Biochemist: The target is zeaxanthin glucosyl transferase from Cyanophyceae, possibly just one domain of it: MYESVNAAHSRYANLVITHAGMNTVMESLSQAVPMVAIPIAIDQPGIAARIAWTGVGKVVPLSRLGTPMLREAIIEVLTQESYQANAARSQQALQEAGGVSRAVDIIEQAISIGD

The starting nanobody, numbered sequentially along the chain, is: QVQLQESGGGLVQAGDSLRLSCAASGRTSSIHSMGWFRQAPGKEREFVAASLIVELYADSVKGRFTISRNNAKNTVYLQMNSLKPEDTAVYYCVADAGEIIRLSPRAEWYDYWGQGTQVTVSS

The two are predicted to dock like this:
């Protein structure tokens, strides 16, 4: 038995599935799109934890990845309005920082200085 | 690059069924979600259905239309049951491809569009 998601009454039925790379996450948030994250590389679990903490997406660990788990995560992100609302707040923050490229530049400069 | 070709449109009476098909060719390994939009005369394009791991449906078609895929044939289908005159439209197959995996009812998120197939439902 499959549940379907009704998209016609929700402008928020948008989704990106990602491995939690910084550029992909920032571009998705720049368009106010929540996500399902499947971190693979060592540095991606930190970005995935930030995704979960900010509420812009759901994290599916690679070790638990399977169709049922991924389906449940996708349905949750598509149907719970908080994910979209939090993604919209992140979009606004990126716009105030001057967009994705500017936000990435600021982060990279801060990392270099803080070394 | 991906090419999409719809088929299966036609003229039917209200209450009838039709099955649309859309075959993808080209670099089909890059395809993630596939779906359908429609455009009635004088109206804007409207979302119908999309499929990735889950299926999204417009309210107006939920329960009557079913989207399905045959990945071995790179083909998406739209089974349209209990057709109504308001279902009359050109139906477009769409596909999302590339680095980012997307599922959405928004037209601007689909990279590839077919040329469309006409469905006409008379009363």
């Amino acid at each position: 038995m499959y549940e379907s998601v009704n998209a016609a009454h929700s402008r928020y039925a948008n989704l990106v599935i990602t491995h939690a790379g910084m550029n992909t996450v920032m571009e998705s948030l720049s368009q106010a799109v929540p996500m399902v994250a499947i971190p693979i590389a060592i540095d991606q679990p930190g970005i995935a934890a930030r995704i979960a903490w900010t509420g812009v997406g759901k994290v599916v660990p690679l070790s638990r990845l399977g169709t049922p788990m991924l389906r449940e995560a996708i349905i949750e992100v598509l149907t719970q309005e908080s994910y979209q609302a939090n993604a919209a707040r992140s979009q606004q923050a990126l716009q105030e920082a001057g967009g994705v490229s500017r936000a990435v530049d600021i982060i990279e400069q801060a990392i270099s200085i803080g070394d | 690059q991906v090419q999409l070709q719809e088929s299966g449109g036609g003229l039917v009476q209200a209450g009838d069924s039709l099955r649309l098909s859309c075959a993808a060719s080209g670099r089909t390994s890059s395809i993630h979600s596939m779906g359908w939009f429609r455009q009635a005369p004088g109206k804007e394009r409207e979302f119908v259905a999309a499929s990735l791991i889950v299926e999204l449906y417009a309210d107006s078609v939920k329960g009557r239309f079913t989207i399905s895929r045959n990945n071995a044939k790179n083909t998406v289908y739209l089974q349209m049951n209990s057709l109504k005159p308001e279902d009359t439209a050109v139906y477009y197959c769409v596909a999302d491809a590339g680095e980012i995996i997307r599922l959405s009812p928004r037209a601007e998120w689909y990279d590839y569009w077919g040329q469309g197939t006409q469905v006409t439902v008379s009363s």

Structural biologist: All structures and binding outcomes here are computed by a model, not measured.

Biochemist: Would p.Ala58Phe + p.Asp59Leu + p.Leu103Val make the binder better?

Structural biologist: Probably not; it looks far worse, with no reliable pose predicted. Originally, Ala58 in CDR2 grazes target Asn6, Asp59 hydrogen-bonds to that asparagine, and Leu103 in CDR3 pairs backbones with target Leu15. Leucine cannot replace aspartate's side-chain bond, but any of the three substitutions could be responsible.

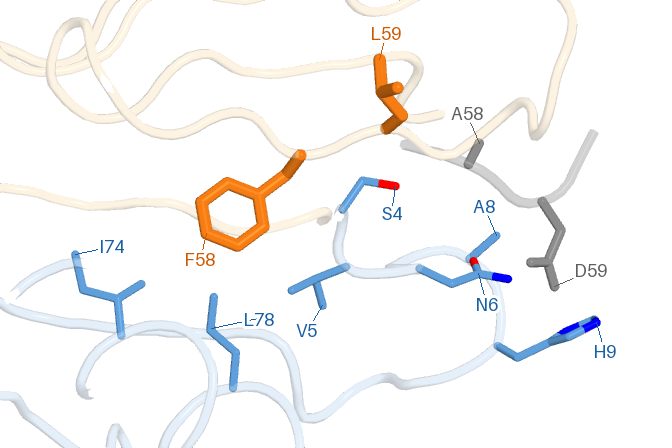
Here p.Asp59Leu + p.Ala58Phe is laid onto the earlier pose near target Asn6 and Ala8, with old side chains gray, new ones orange and target residues blue. Each close-up shows one of several predicted models, with close polar atoms joined by dashes; only those that persist from model to model count as bonds in the text.

Biochemist: Should I expect p.Leu56Trp to boost binding?

Structural biologist: No, expect a decline. Leu56 in CDR2 rests against target Val5, and with tryptophan the model cannot place the binder confidently. The large indole may not fit there.

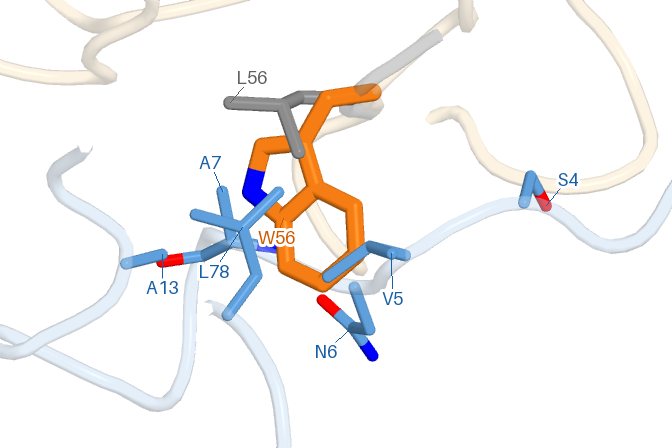
The p.Leu56Trp mutant is overlaid on the earlier pose near target Val5, Ala13 and Leu78.

Biochemist: Does p.Leu56Ile + p.Tyr57Phe + p.Pro105Thr give the target a stronger partner?

Structural biologist: Yes, a stronger partner is predicted, and it becomes the running best. In CDR3, Pro105 only brushes the target, whereas Thr105 forms backbone hydrogen bonds with target Ala13 and Asn14. Proline lacks an amide hydrogen, so replacing it plausibly helps, though the credit cannot be separated. Position 56 moves from target Val5 to Ala13, and position 57 trades backbone bonds with target Val5 and Ala7 for one with Ser10. Binder Asp59 loses its bond to target Asn6.

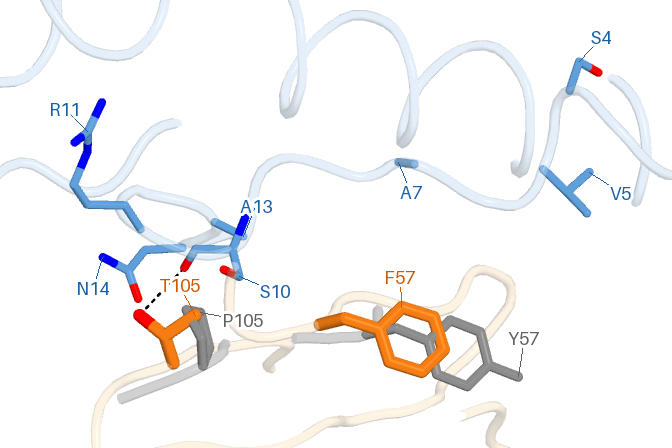
The p.Pro105Thr + p.Tyr57Phe substitutions appear with target Ser10, Ala13 and Asn14.

Biochemist: Is p.His32Asn + p.Ile56Leu + p.Thr105Arg predicted to strengthen or weaken binding?

Structural biologist: Predicted to weaken it. The pose shifts, Arg105 lacks threonine's bonds to target Ala13 and Asn14, and Leu56 leaves target Ala13 to skim Leu78. Position 32 in CDR1 makes no steady contact either way, so I suspect the other two.

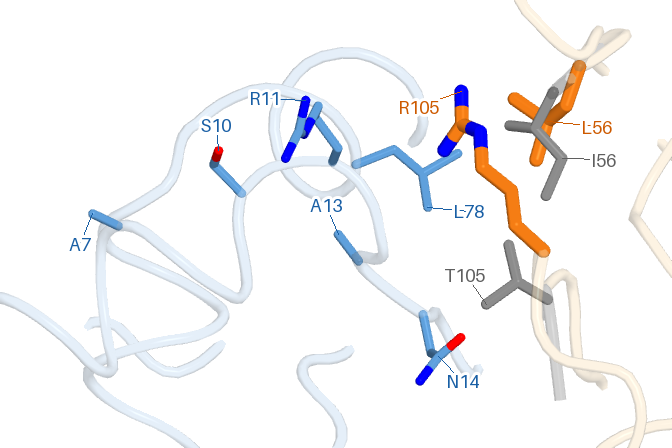
The p.Thr105Arg + p.Ile56Leu substitutions appear with target Ala13, Asn14 and Leu78.

Biochemist: Does p.Ile100Val + p.Ser104Thr + p.Trp109Tyr leave binding intact?

Structural biologist: Yes, and it is predicted to improve it, so this CDR3 mutant becomes the running best. Trp109 lies against target Gln31 and Val33; tyrosine keeps the Gln31 contact and adds a hydrogen bond. Ser104 bonds to target Asn14, whereas threonine leans on it and bonds to the Ala13 backbone. Binder Arg102 now bonds to Asn14 instead. Val100 keeps target Val16 but loses Thr24 here. The richer polar network may explain the gain.

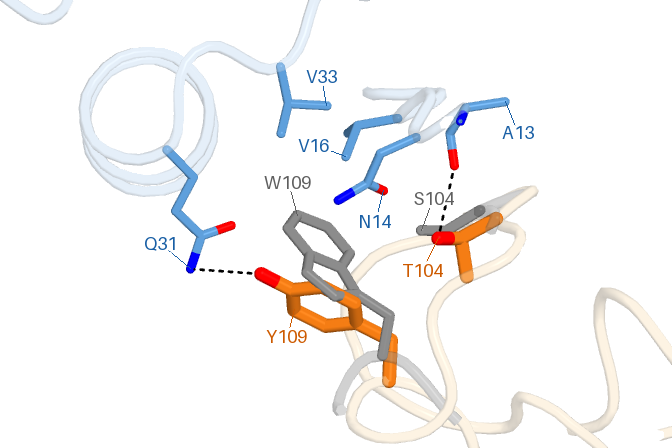
The p.Trp109Tyr + p.Ser104Thr substitutions appear with target Ala13, Asn14 and Gln31.

Biochemist: Would p.Phe57Tyr + p.Thr104Ser + p.Tyr109Phe make the binder better?

Structural biologist: Probably not; it looks worse in the model. Without a hydroxyl, Phe109 cannot hydrogen-bond to target Gln31. Ser104 switches from the target's Ala13 backbone to Asn14, and binder Arg102 loses its bond there. Tyr57 also gives up phenylalanine's contact with target Ser4. This supports a role for that network without isolating any member.

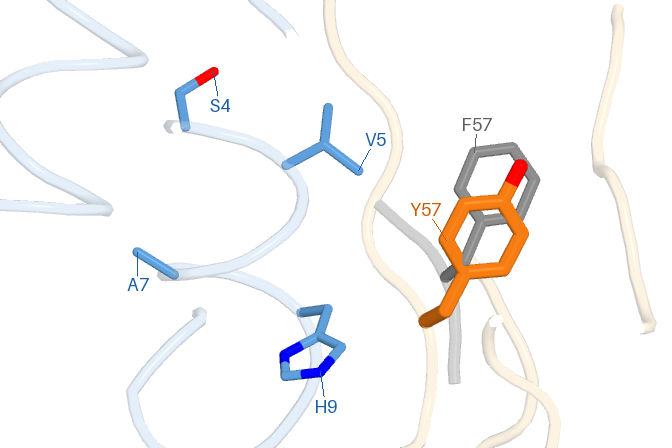
The p.Phe57Tyr substitution appears with target Ser4, Val5 and Ala7.

Biochemist: Should I expect p.Glu55Phe to boost binding?

Structural biologist: No, expect no change, so the running best stays. Glu55 in CDR2 only brushes target Val5 and Arg71, and phenylalanine just grazes Val5. Neither side chain seems to contribute much.

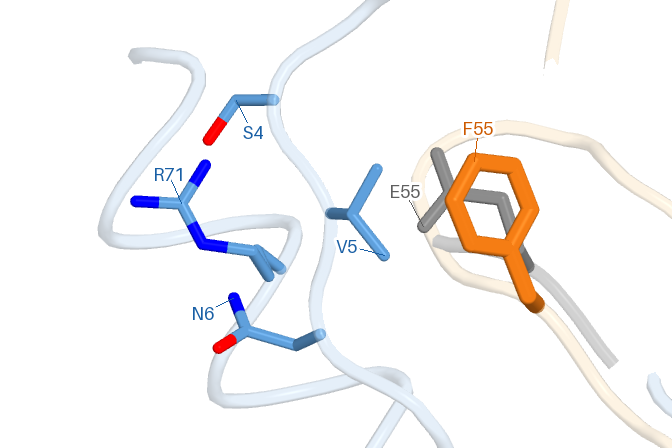
The p.Glu55Phe substitution appears with target Val5 and Arg71.

Biochemist: Does p.Leu52Tyr + p.Val54Asn + p.Phe57Asn in CDR2 give the target a stronger partner?

Structural biologist: No, a much weaker one is predicted. Val54 sits against Arg71, Ile74 and Ile75 on a target helix. Asparagine bonds to the Arg71 backbone but loses Ile75, while Asn57 leaves target Ser4. Tyr52 presses on target Ile17 and Ile74, which leucine only grazes, and binder Ile53 loses Ile74. A polar residue on this greasy patch may be costly, as may crowding by tyrosine.

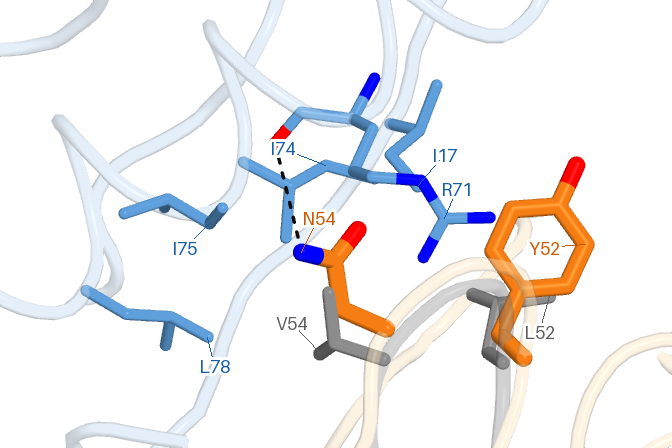
The p.Val54Asn + p.Leu52Tyr substitutions appear with target Ile17, Arg71, Ile74 and Ile75.

Biochemist: Is p.Leu103Ala predicted to strengthen or weaken binding?

Structural biologist: Predicted to weaken it sharply. Alanine keeps the backbone bond to target Leu15 and even touches that residue, though binder Tyr109 loses its packing against target Gln31. The contacts hardly explain so large a drop; perhaps leucine's size and shape support the CDR3 conformation.

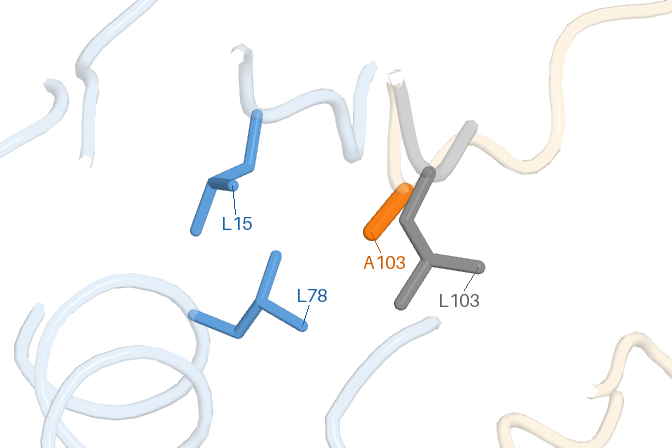
The p.Leu103Ala substitution appears with target Leu15 and Leu78.

Biochemist: Does p.Glu55Gln leave binding intact?

Structural biologist: Yes, predicted binding is essentially untouched, and the running best stays. Glutamine skims target Glu3, Ser4 and Val5, engaging no more firmly than glutamate. The charge here appears dispensable.

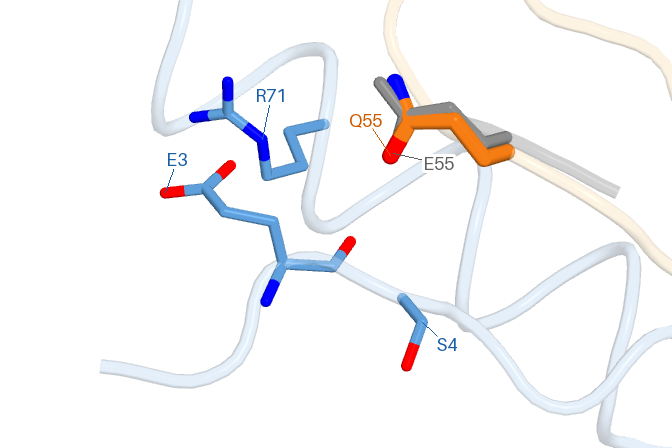
The p.Glu55Gln substitution appears with target Glu3, Ser4 and Arg71.

Biochemist: Would p.Ile101Lys make the binder better?

Structural biologist: Probably, yes; predicted binding improves, making this the running best. Both residues pair backbones with Ile17 on a target strand. Lysine loses isoleucine's side-chain contact with Ile17 and gains no salt bridge, so the contacts leave the improvement unexplained.

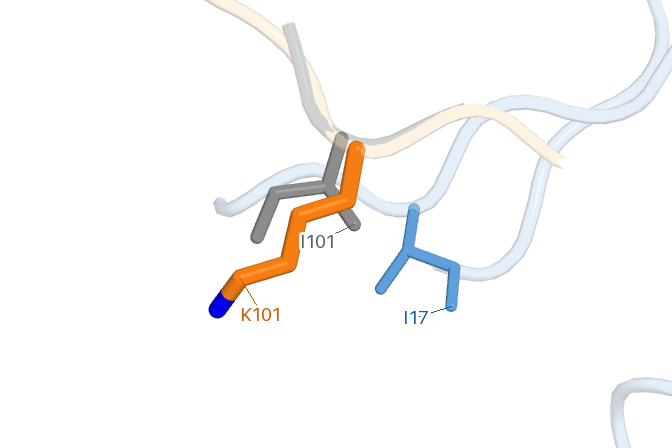
The p.Ile101Lys substitution appears with target Ile17.

Biochemist: Should I expect p.Arg102Val to boost binding?

Structural biologist: No, expect a steep decline. Arg102 hydrogen-bonds to target Asn14 and lies against Val16, while valine only grazes target Leu15 and Val16. Binder Thr105 also loses a bond to target Ala13, and Tyr109 loses contact with target Asn14. Arginine's reach and polar tip probably help organize its neighbors.

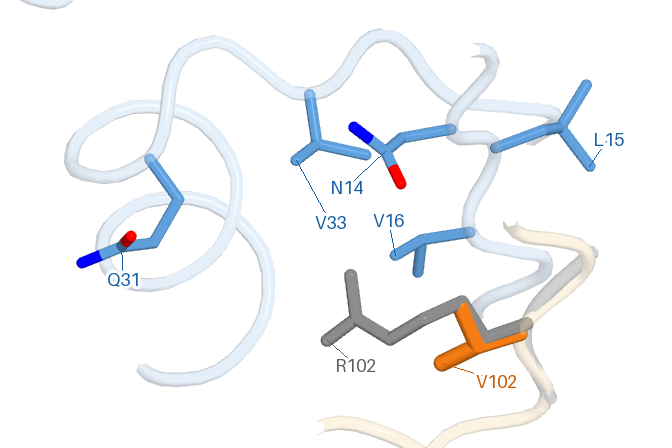
The p.Arg102Val substitution appears with target Asn14, Leu15 and Val16.

Biochemist: Does p.Leu103Ile + p.Thr105Ile + p.Arg106Asn give the target a stronger partner?

Structural biologist: No, a weaker one is predicted. In the running best, Thr105 bonds to the backbone of target Ser10, Arg11 and Ala13. Isoleucine has no hydroxyl and, of these bonds, keeps only the main-chain pairing with Ala13, a plausible cost. Ile103 still pairs with target Leu15, and Asn106 loses arginine's faint contacts. A new salt bridge from binder Glu55 to target Arg71 does not compensate.

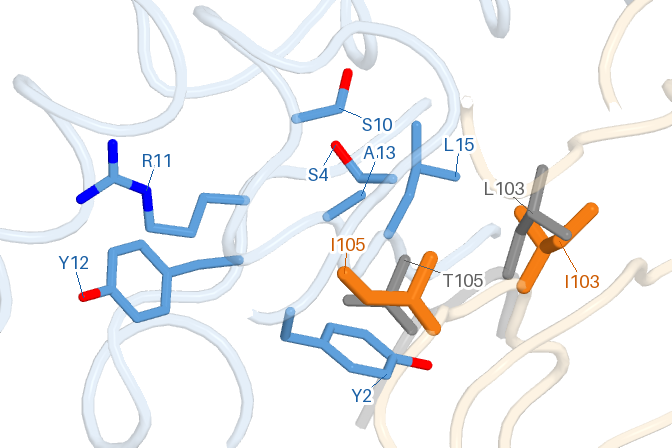
The p.Thr105Ile + p.Leu103Ile substitutions appear with target Ser10, Arg11, Ala13 and Leu15.

Biochemist: Is p.Ile56Ala predicted to strengthen or weaken binding?

Structural biologist: Predicted to weaken it. Ile56 now lightly touches target Val5 and Leu78, and alanine reaches only Val5. Since tryptophan also fares poorly, this spot seems to suit a medium-sized hydrophobic residue.

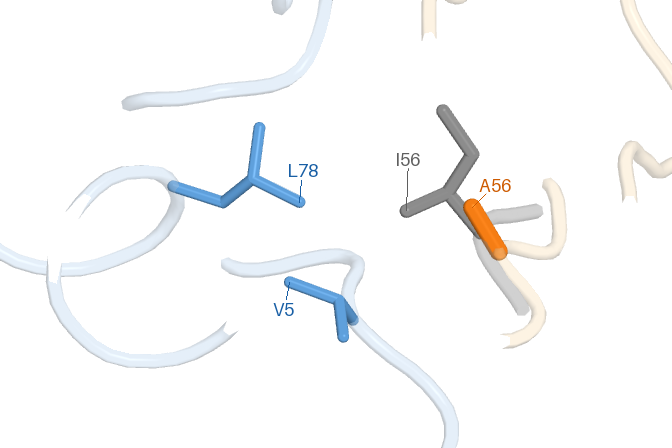
The p.Ile56Ala substitution appears with target Val5 and Leu78.

Biochemist: Does p.Val100Thr + p.Leu103Phe + p.Thr105Met leave binding intact?

Structural biologist: No, it is predicted to impair binding severely, and no trustworthy pose emerges. Threonine adds polarity where Val100 meets target Val16 and Thr24, phenylalanine adds bulk beside target Leu15, and methionine removes the hydroxyl facing the target's Ser10 to Ala13 loop. Any could contribute.

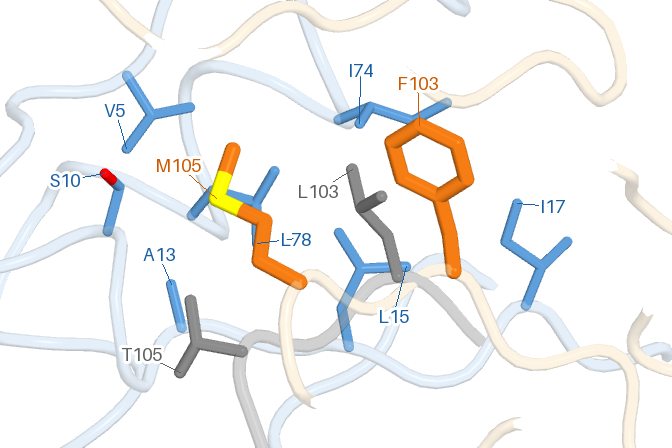
The p.Thr105Met + p.Leu103Phe substitutions are overlaid near target Ser10, Ala13 and Leu15.

Biochemist: Would p.Leu52Val + p.Val100Ile + p.Tyr109Gly make the binder better?

Structural biologist: Probably not; the prediction looks far worse, and the pose shifts. Glycine loses all of Tyr109's contacts with target Asn14 and Gln31, and binder Arg102 no longer bonds to Asn14. Val52 loses leucine's light touch on target Ile17 and Ile74, while Ile100 retains target Val16 and Thr24. The missing tyrosine is my main suspect, though it is not isolated.

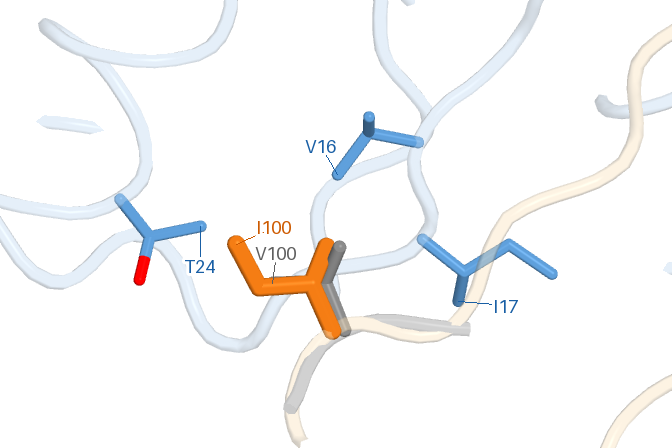
The p.Val100Ile substitution appears with target Val16, Ile17 and Thr24.

Biochemist: Should I expect p.Arg102Tyr + p.Leu103Ile + p.Tyr109Arg to boost binding?

Structural biologist: No, expect a large decline. Tyr102 keeps target Val16 but loses the bond to Asn14. Arg109 still bonds to target Gln31, without the ring's packing against it and Asn14. Ile103 gains contacts with target Leu15, Ile17 and Ile74, yet these apparently cannot offset the losses around Asn14.

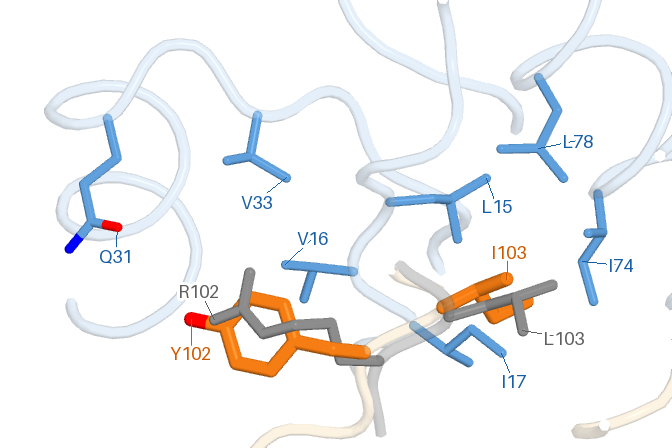
The p.Leu103Ile + p.Arg102Tyr substitutions appear with target Leu15, Val16, Ile17 and Ile74.

Biochemist: Does p.Ile53Val + p.Glu55Asp + p.Phe57Leu give the target a stronger partner?

Structural biologist: No, an equivalent one is predicted, so it is not kept. Val53 preserves isoleucine's contacts with target Leu70, Arg71 and Ile74, including the backbone bond to Arg71. Glu55 sits near the like charge of target Glu3, whereas Asp55 pairs backbones with target Val5. Leu57 touches target Ser4 more lightly than phenylalanine. These differences may be minor, or may cancel.

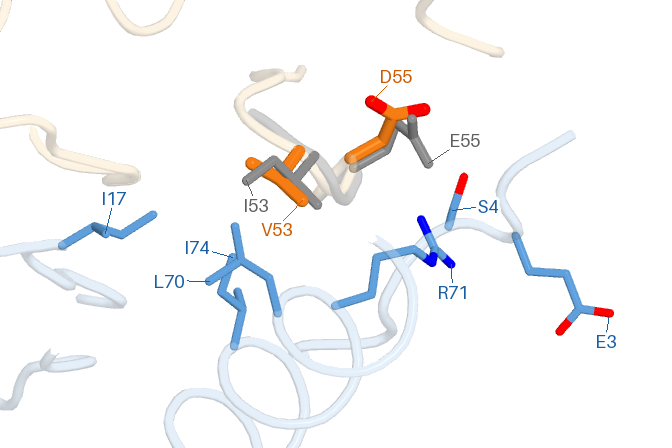
The p.Ile53Val + p.Glu55Asp substitutions appear with target Glu3, Leu70, Arg71 and Ile74.

Biochemist: Which design comes out best overall?

Structural biologist: The one carrying p.Leu56Ile + p.Tyr57Phe + p.Ile100Val + p.Ile101Lys + p.Ser104Thr + p.Pro105Thr + p.Trp109Tyr. It is predicted to bind far better than the start, with moderate confidence in its interface. Its sequence is: QVQLQESGGGLVQAGDSLRLSCAASGRTSSIHSMGWFRQAPGKEREFVAASLIVEIFADSVKGRFTISRNNAKNTVYLQMNSLKPEDTAVYYCVADAGEVKRLTTRAEYYDYWGQGTQVTVSS

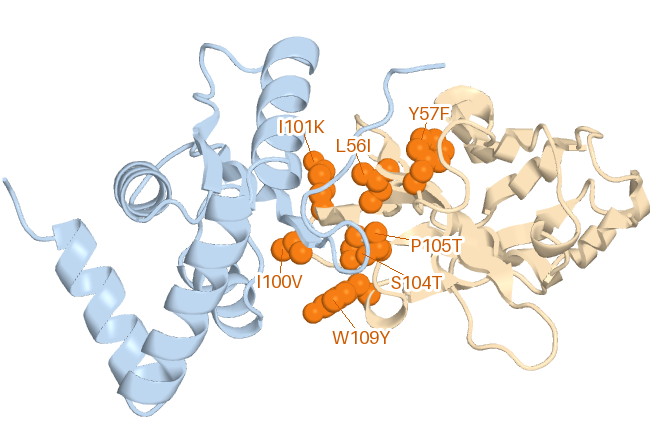
The whole final complex shows the target in pale blue and the binder in pale orange, with side chains that differ from the start as orange spheres.

Biochemist: What does this target want from a binder?

Structural biologist: The predictions favor a CDR3 that runs along the target's Asn14 to Ile17 strand, pairing backbones through binder positions 101, 103 and 105. Lysine is preferred to isoleucine at 101, and leucine to alanine at 103, although the contacts explain neither well. Arg102 supplies a long polar side chain for target Asn14. Threonines at 104 and 105 offer hydroxyls to the preceding target loop, and Tyr109 brings both a ring and a hydrogen bond to target Gln31, though these three only change in combinations.

They also favor modest aliphatic side chains: at binder 100 against target Val16 and Thr24, at 53 and 54 against the helix bearing target Leu70 to Ile75, and at 56 near target Val5 and Leu78. Binder position 55 tolerates varied chemistry.

The predictions argue against shrinking binder residues 102 or 103, and against a very small or very large residue at 56. More tentatively, they disfavor a polar residue at 54, losing the hydroxyl at 105, or losing the ring at 109.